The target is an endoribonuclease L-PSP family protein from Alphaproteobacteria, or possibly one domain of it. Its binding site comprises a helix, a strand near each terminus and the adjoining loops.

Target sequence: MTSGQLGITRDEAIPPSVTDQAELCFKAIAAILEEANMSFADVIRIAGFVTRREDFQDYMAVRDRYTMEPKPVSTLIVVGGFTRAEFLVEVEVTASKVF

Starting minibinder, 74 residues: DAVEILKELVRKLRKKVSNGSALVFVIRVNAGGLQLKPARVSAGDDDDEEEEEELEEKFEEIFKEFEKEFEEEN

A model of the two together, with the target as the first chain:
Amino acid sequence: MTSGQLGITRDEAIPPSVTDQAELCFKAIAAILEEANMSFADVIRIAGFVTRREDFQDYMAVRDRYTMEPKPVSTLIVVGGFTRAEFLVEVEVTASKVF
Amino acid sequence: DAVEILKELVRKLRKKVSNGSALVFVIRVNAGGLQLKPARVSAGDDDDEEEEEELEEKFEEIFKEFEKEFEEEN
């Protein structure tokens, strides 16, 4: 099968580490903000939801690479889990810009 | 996928926002995709009813496509 992308894409879509998952989250958010002519400078609130307390530092290291001045209010909490067990993190942002 | 649909919606919304109006988004994601809470915002001072009706219609159309794809993934 020369077009094995379909079979591989599903397995490669959910990386096993919280760092890689958080990176995907922040990249998706950045791309969405860019379509609105916004950036992380317009983010006023970030909420991180991780399933394990030991993942706090790895999550925060990714978050800190994306955050800009003025810094948003940031909340980070441990939750019991998400809809699929392989998800280790969810990220929610509130962004606001006057045009 | 759901991220690409949201990017198109956001781009359309940005083009409809008048001068002096705010655009506020709430975006929630995980590694498998978008966990969007509906976030529809205007600054509230705009009295252009024609643009608001067109925007609402496009919101509903795109939101239906998003719900359809979200159900298929779950």
């Amino acid at each position: 099968m020369t077009s094995g992308q379909l079979g591989i894409t599903r397995d490669e879509a959910i990386p096993p580490s919280v760092t890689d998952q958080a990176e995907l989250c922040f990249k998706a958010i950045a791309a969405i903000l860019e379509e609105a002519n916004m950036s992380f400078a317009d983010v006023i609130r970030i909420a991180g939801f991780v399933t394990r307390r030991e993942d706090f530092q790895d999550y925060m290291a990714v978050r800190d690479r994306y955050t800009m001045e003025p810094k948003p209010v940031s909340t980070l909490i441990v939750v019991g889990g998400f809809t699929r067990a392989e998800f280790l993190v969810e990220v929610e942002v509130t962004a606001s810009k006057v045009f | 996928d759901a991220v690409e649909i949201l990017k198109e919606l956001v781009r359309k919304l940005r083009k409809k926002v008048s001068n002096g109006s705010a655009l506020v988004f709430v975006i929630r994601v995980n590694a498998g995709g978008l966990q969007l809470k509906p976030a529809r915002v205007s600054a509230g001072d705009d009295d252009d009813e024609e643009e608001e009706e067109e925007l609402e219609e496009k919101f509903e159309e795109i939101f239906k496509e998003f719900e359809k794809e979200f159900e298929e993934e779950n």

The binder's first strand pairs with the backbone of target V91, V93, A95 and K97, while its first helix rests against target I32, E35 and A36. All structures and binding changes described here are computed, not measured. Substitutions are always in the binder, and the starting design is the first lead.

## Trial 1: Along the first strand

With A22E+V24I+I27L, the predicted hold of the binder on the target tightens. Where alanine made little contact, E22 hydrogen-bonds to target S96 and lies against V98. I24 stays on target S96. L27 keeps its backbone bond to target V93 but trades side-chain contact with L33 and V93 for I29. Any of these may contribute, and the variant becomes the current lead.

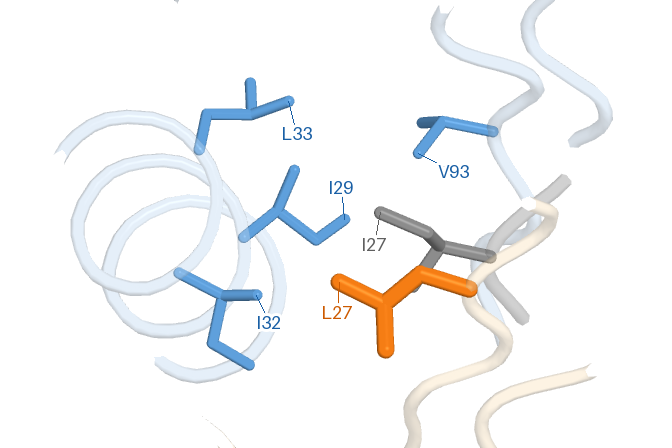
Binder I27L beside target I29, I32, L33 and V93, with the old side chain gray, the new one orange and target residues blue. These views use one predicted model apiece and draw its polar contacts as dashes; a bond that most other predictions lack is treated as absent in the text.

## Trial 2: Two loops and the second strand

Binding with G20S+A31V+K37R is predicted to worsen. S20 retains the backbone bond to target F99, V31 exchanges target I14 for L24, and R37 leaves target Q5 to graze E92. The binder also settles differently, perhaps because branched valine fits the loop poorly, although its effect is not isolated. The current lead stays.

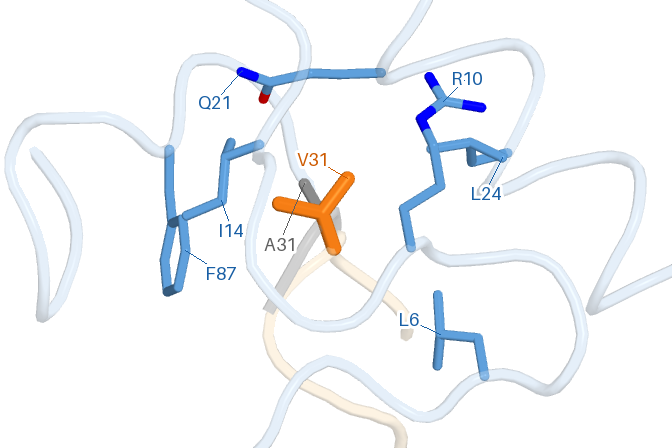
Binder A31V among target I14, Q21, L24 and F87.

## Trial 3: Charged side chains

Binding-wise, the R28K+P38D variant is predicted to be improved. The salt bridge from position 28 moves from target E92 to E90, and binder K37 now pairs with E92. D38 forms a backbone hydrogen bond with target G4, plausibly because aspartate has the amide hydrogen that proline lacks. Both substitutions are carried forward.

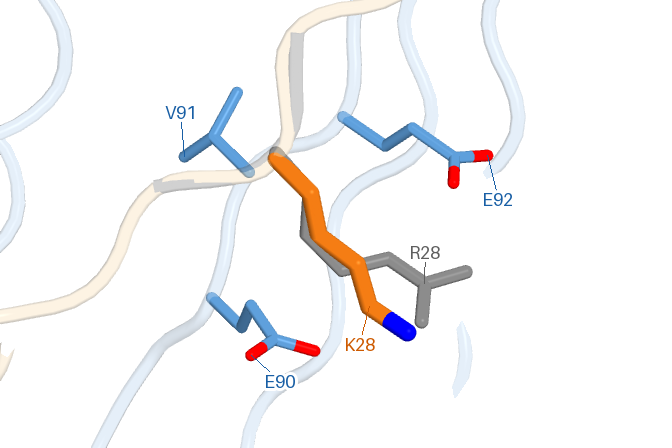
Binder R28K beside target E90, V91 and E92.

## Trial 4: Phenylalanine to leucine

With F25L+F63L, the modelled hold is about unchanged. L25 keeps the backbone bond to target A95 but loses the ring's contacts, including target I32, L33, A36 and M38. L63 moves from target G4, Q5 and L6 to T2. The contacts do not explain why these losses cost so little. The current lead is kept.

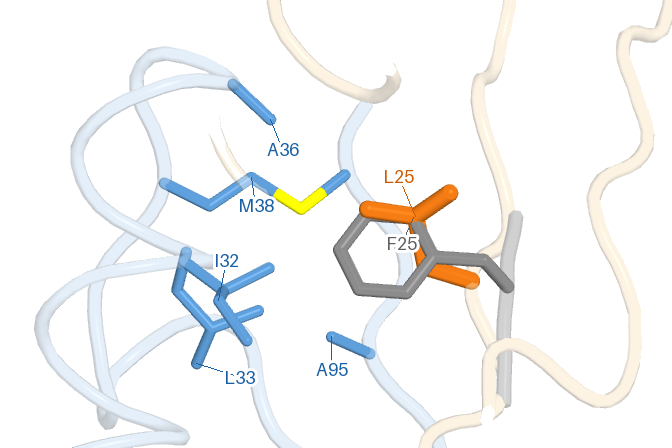
Binder F25L near target I32, L33, A36, M38 and A95.

## Trial 5: Rings in the first strand

Predicted binding with L27F+N30H holds roughly level. F27 touches target L33 in place of I29 and remains against I32, suggesting room for different hydrophobic shapes. H30 still contacts target F87 and E90, but without asparagine's hydrogen bond to E90. Neither substitution is retained.

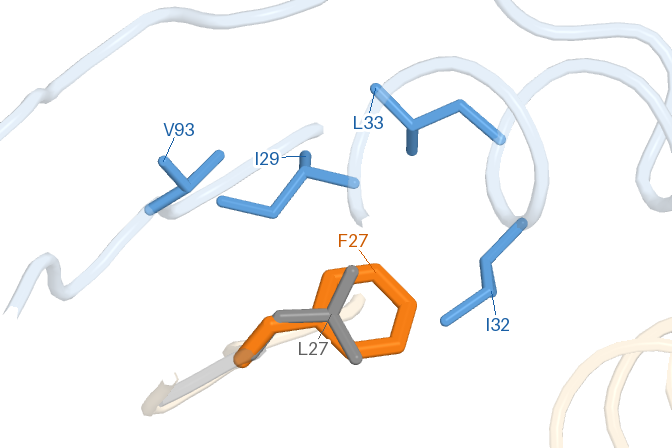
Binder L27F among target I29, I32, L33 and V93.

## Trial 6: First helix and first strand

Binding-wise, K7D+L23I is predicted to be severely impaired. K7 lay along target A31, I32 and E35, whereas the shorter D7 reaches only E35 and puts one negative charge beside another. I23 preserves leucine's contacts with target M38, K97 and F99. Repulsion at position 7 is therefore the likelier cause, and the current lead stands.

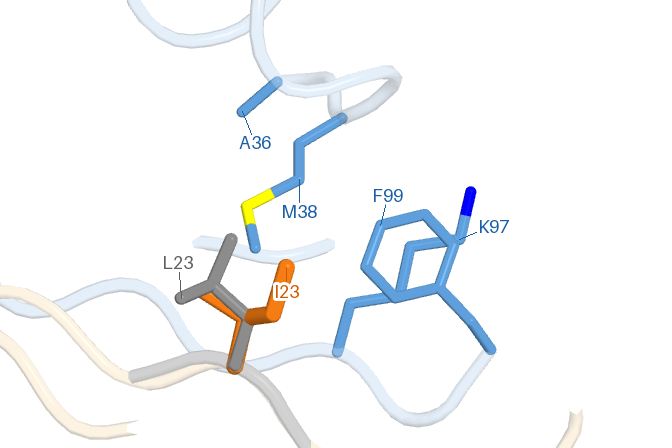
Binder L23I beside target A36, M38, K97 and F99.

## Trial 7: Positions 10 and 20

With V10K+G20I, the predicted hold loosens sharply. V10 nestled against target I32, E35 and A36, but K10 meets only E35. I20 touches target F99 without glycine's backbone bond. The binder repositions, and its first helix loses contacts with target I8. A charge in a snug, largely nonpolar spot may be responsible, as may a stiffer loop. Both substitutions are dropped.

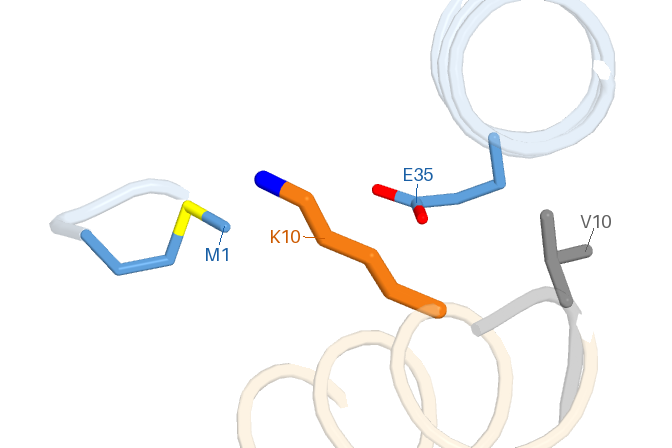
Binder V10K with target M1 and E35, the old binder overlaid on the new pose.

## Trial 8: Either side of the turn

Binding with N30P+L34W is expected to worsen greatly. P30 abandons target F87 and the hydrogen bond to E90, touching C25 instead. W34 keeps its backbone bond to target I8 and reaches A28, while binder F25 and L27 lose some packing. The variant in trial 5 tolerated losing the E90 bond, so backbone restriction by proline or crowding by tryptophan seems more likely. The current lead remains.

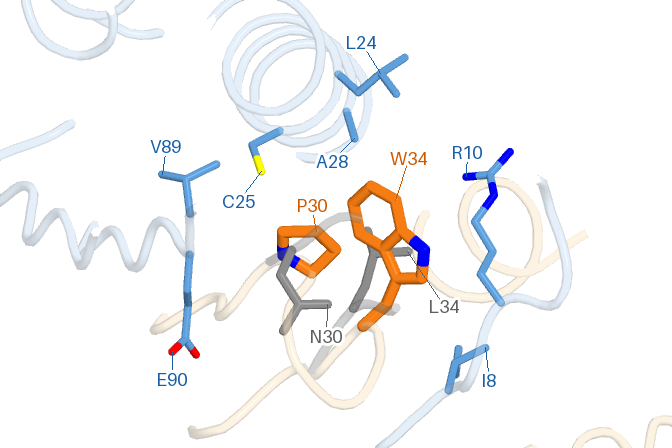
Binder L34W and N30P near target I8, R10, C25, A28 and E90.

## Trial 9: Smaller side chains

Binding-wise, L23N+F25V+F63A is predicted to be far weaker. No reliable bound arrangement emerges, so new contacts cannot be described. In the current lead, L23 covers target M38 and F99, F25 lies against the target helix, and F63 covers target G4 through L6. Leucine was tolerated at 25 and 63, but this set probably removes too much hydrophobic surface at once. It is discarded.

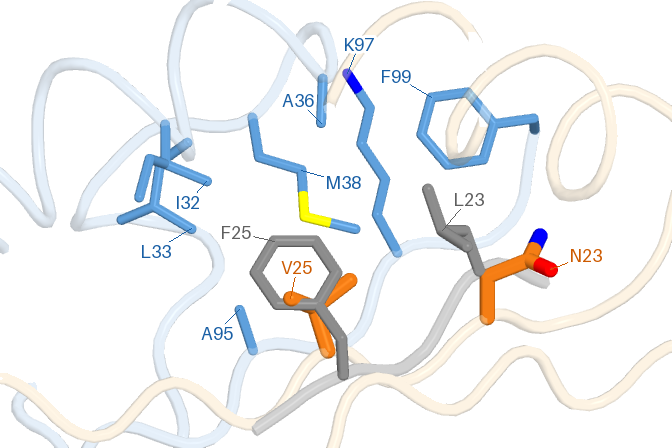
Binder F25V and L23N with target I32, L33, A36, M38 and F99.

## Trial 10: Hydrophobic groups near the turn

With A31M+L34I, the modelled hold tightens. M31 loses alanine's backbone bond to target R10 but keeps I14, Q21 and F87 and adds L24. Valine reached that leucine only while losing target I14, so a long, flexible side chain may fill this recess better. I34 preserves the backbone bond to target I8 and adds contact with I32. The pair shares the credit and enters the current lead.

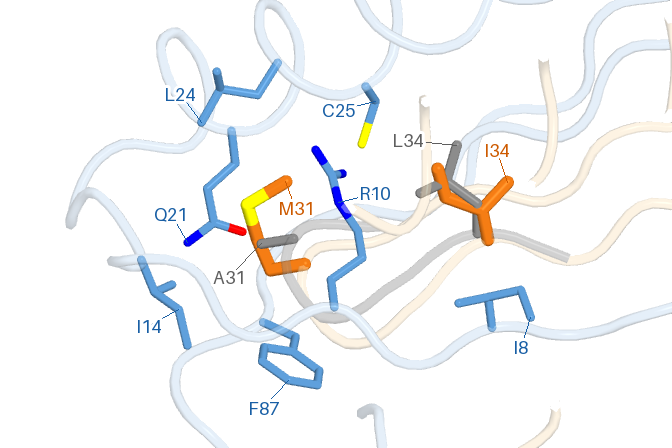
Binder A31M and L34I among target I8, R10, I14, Q21, L24 and F87.

## Trial 11: Exchanges among nonpolar residues

Binding with V10L+I24L+F66I is predicted to worsen. L10 retains target I32 but loses E35 and A36. L24 contacts target T94 and S96 just as isoleucine did, while I66 no longer reaches target L6. Binder L6 and L9 also lose contact with the target's N-terminal strand. Shape appears to matter as well as hydrophobicity, and the current lead is kept.

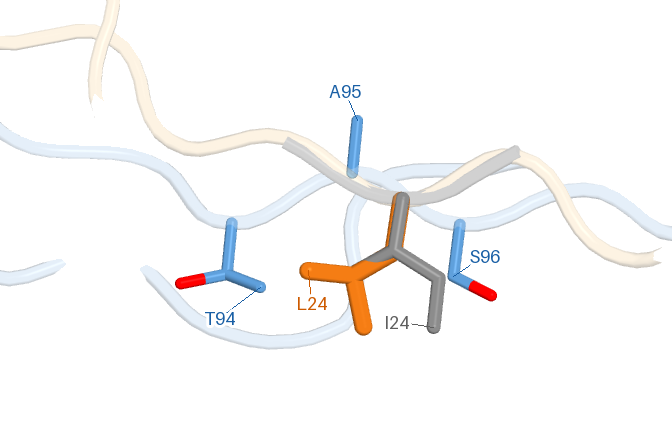
Binder I24L beside target T94, A95 and S96.

## Trial 12: Charges in the second strand

Binding-wise, G33E+L36K is predicted to be heavily impaired, with no dependable placement of the binder. In the current lead, G33 passes close to target I8, T9 and R10, and L36 pairs with the backbone of target L6. Glutamate may not fit where glycine does, or lysine may disrupt packing around the strand. Neither is adopted.

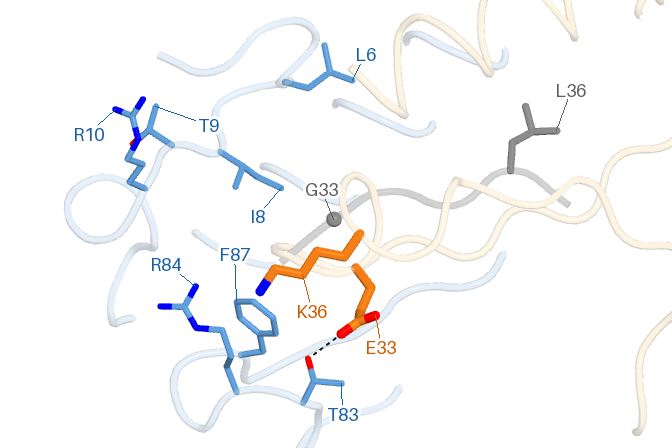
Binder G33E and L36K near target L6, I8, T9, R10 and F87.

## Trial 13: Aromatics on both strands

With I24F+Q35F, the predicted hold is essentially unchanged. F24 keeps target T94 but loses S96. F35 stays against target G7 and gives up the hydrogen bond to Q5. These positions seem to accept rings without net benefit, so the current lead stays.

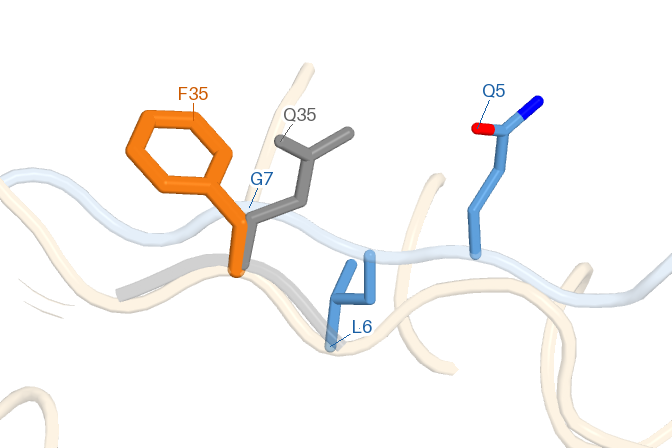
Binder Q35F beside target Q5, L6 and G7.

## Trial 14: Arginines in the first helix

Modelled binding with L6R+K7R+K37Q worsens. R7 gains a salt bridge to target E35, but Q37 forfeits the one to target E92. R6 keeps target I32 and loses I8, and backbone bonds from binder G32 and I34 to target R10 and I8 disappear. The new ion pair apparently cannot offset these losses, and the set is rejected.

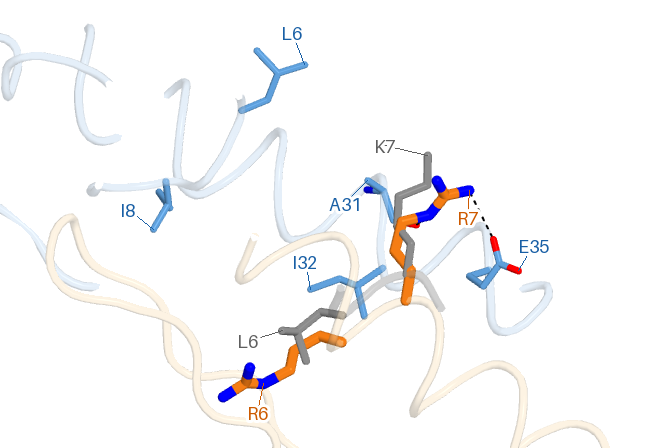
Binder K7R and L6R near target L6, I8, A31, I32 and E35.

## Trial 15: Both helices and the second strand

Binding-wise, I5T+L9M+L36N+F59P is predicted to be much poorer. T5 loses target I8, M9 loses target L6, and N36 loses the backbone bond to that same leucine as the binder moves on the target. Position 59 makes no lasting target contact before or after, but proline could distort the second helix. The causes cannot be separated, and the current lead stands.

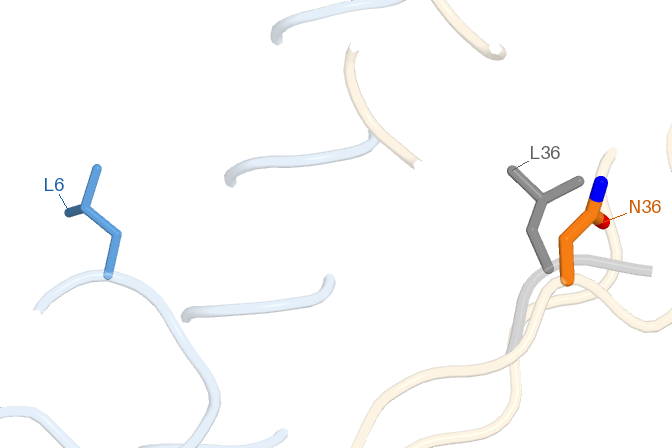
Binder L36N with target L6.

## Trial 16: Polar groups on the first strand

With D1S+V26T+K28R+A39E, the predicted hold tightens. Threonine keeps valine's branched, strand-friendly shape, and T26 adds a hydrogen bond to target T94. R28 maintains the salt bridge to target E90 and also contacts E92. S1 and E39 make no persistent target contact. Since opposite exchanges at position 28 both occur in improved variants, neither lysine nor arginine is shown to be superior. All four substitutions are kept.

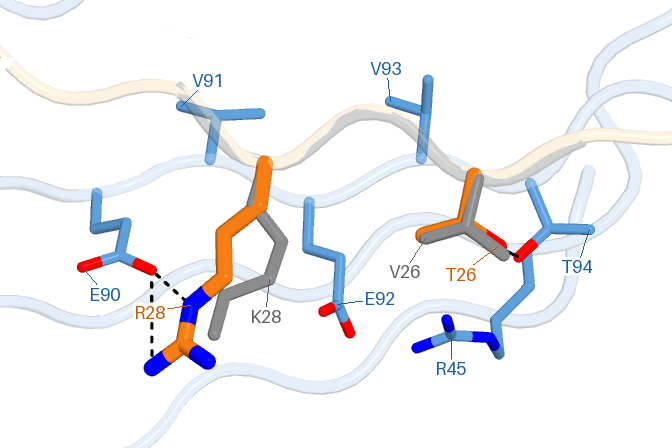
Binder V26T and K28R beside target R45, E90, E92 and T94.

## What the target favors

The best design is that of trial 16, with a confidently modelled interface and much better predicted binding than the start. It carries D1S+A22E+V24I+V26T+I27L+A31M+L34I+P38D+A39E, with R28 restored.

Final sequence: SAVEILKELVRKLRKKVSNGSELIFTLRVNMGGIQLKDERVSAGDDDDEEEEEELEEKFEEIFKEFEKEFEEEN

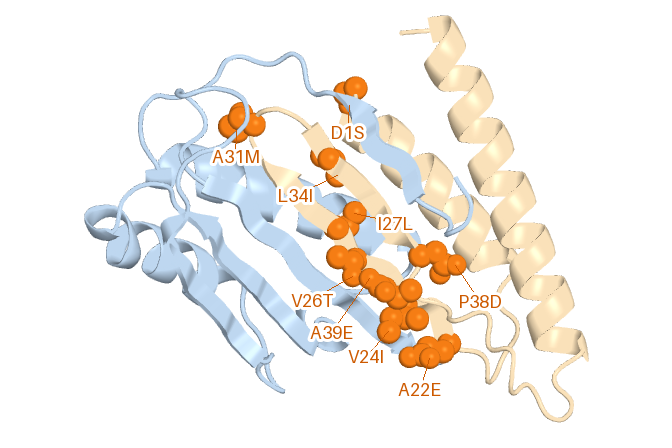
The final complex, with the target pale blue, the binder pale orange and side chains that differ from the start as orange spheres.

The predictions favor a binder that pairs with two target strands, through binder residues 21 to 29 on one side and 32 to 38 on the other. Hydrophobic side chains support this pairing. Binder V10, L23, F25 and L27 cover the target helix and nearby M38 and F99, while M31 fills the recess by target I14, L24 and F87. Binder I5, L6, L9, F63 and F66 gather around target L6 and I8. Leucine at 25 and 63, and phenylalanine at 27, appear tolerated.

Among polar contacts, the predictions favor positive charge at binder 7 and 11 near target E35, and at 28 near target E90 and E92. Hydrogen-bonding side chains at binder 22 and 26 suit target S96 and T94, and position 38 benefits, it seems, from a free backbone amide.

The features to avoid are inferred from combined substitutions: an acid at binder 7, charges at 6, 10, 33 or 36, proline at 30 or 59, tryptophan at 34, and shrinking several hydrophobic side chains drastically at once.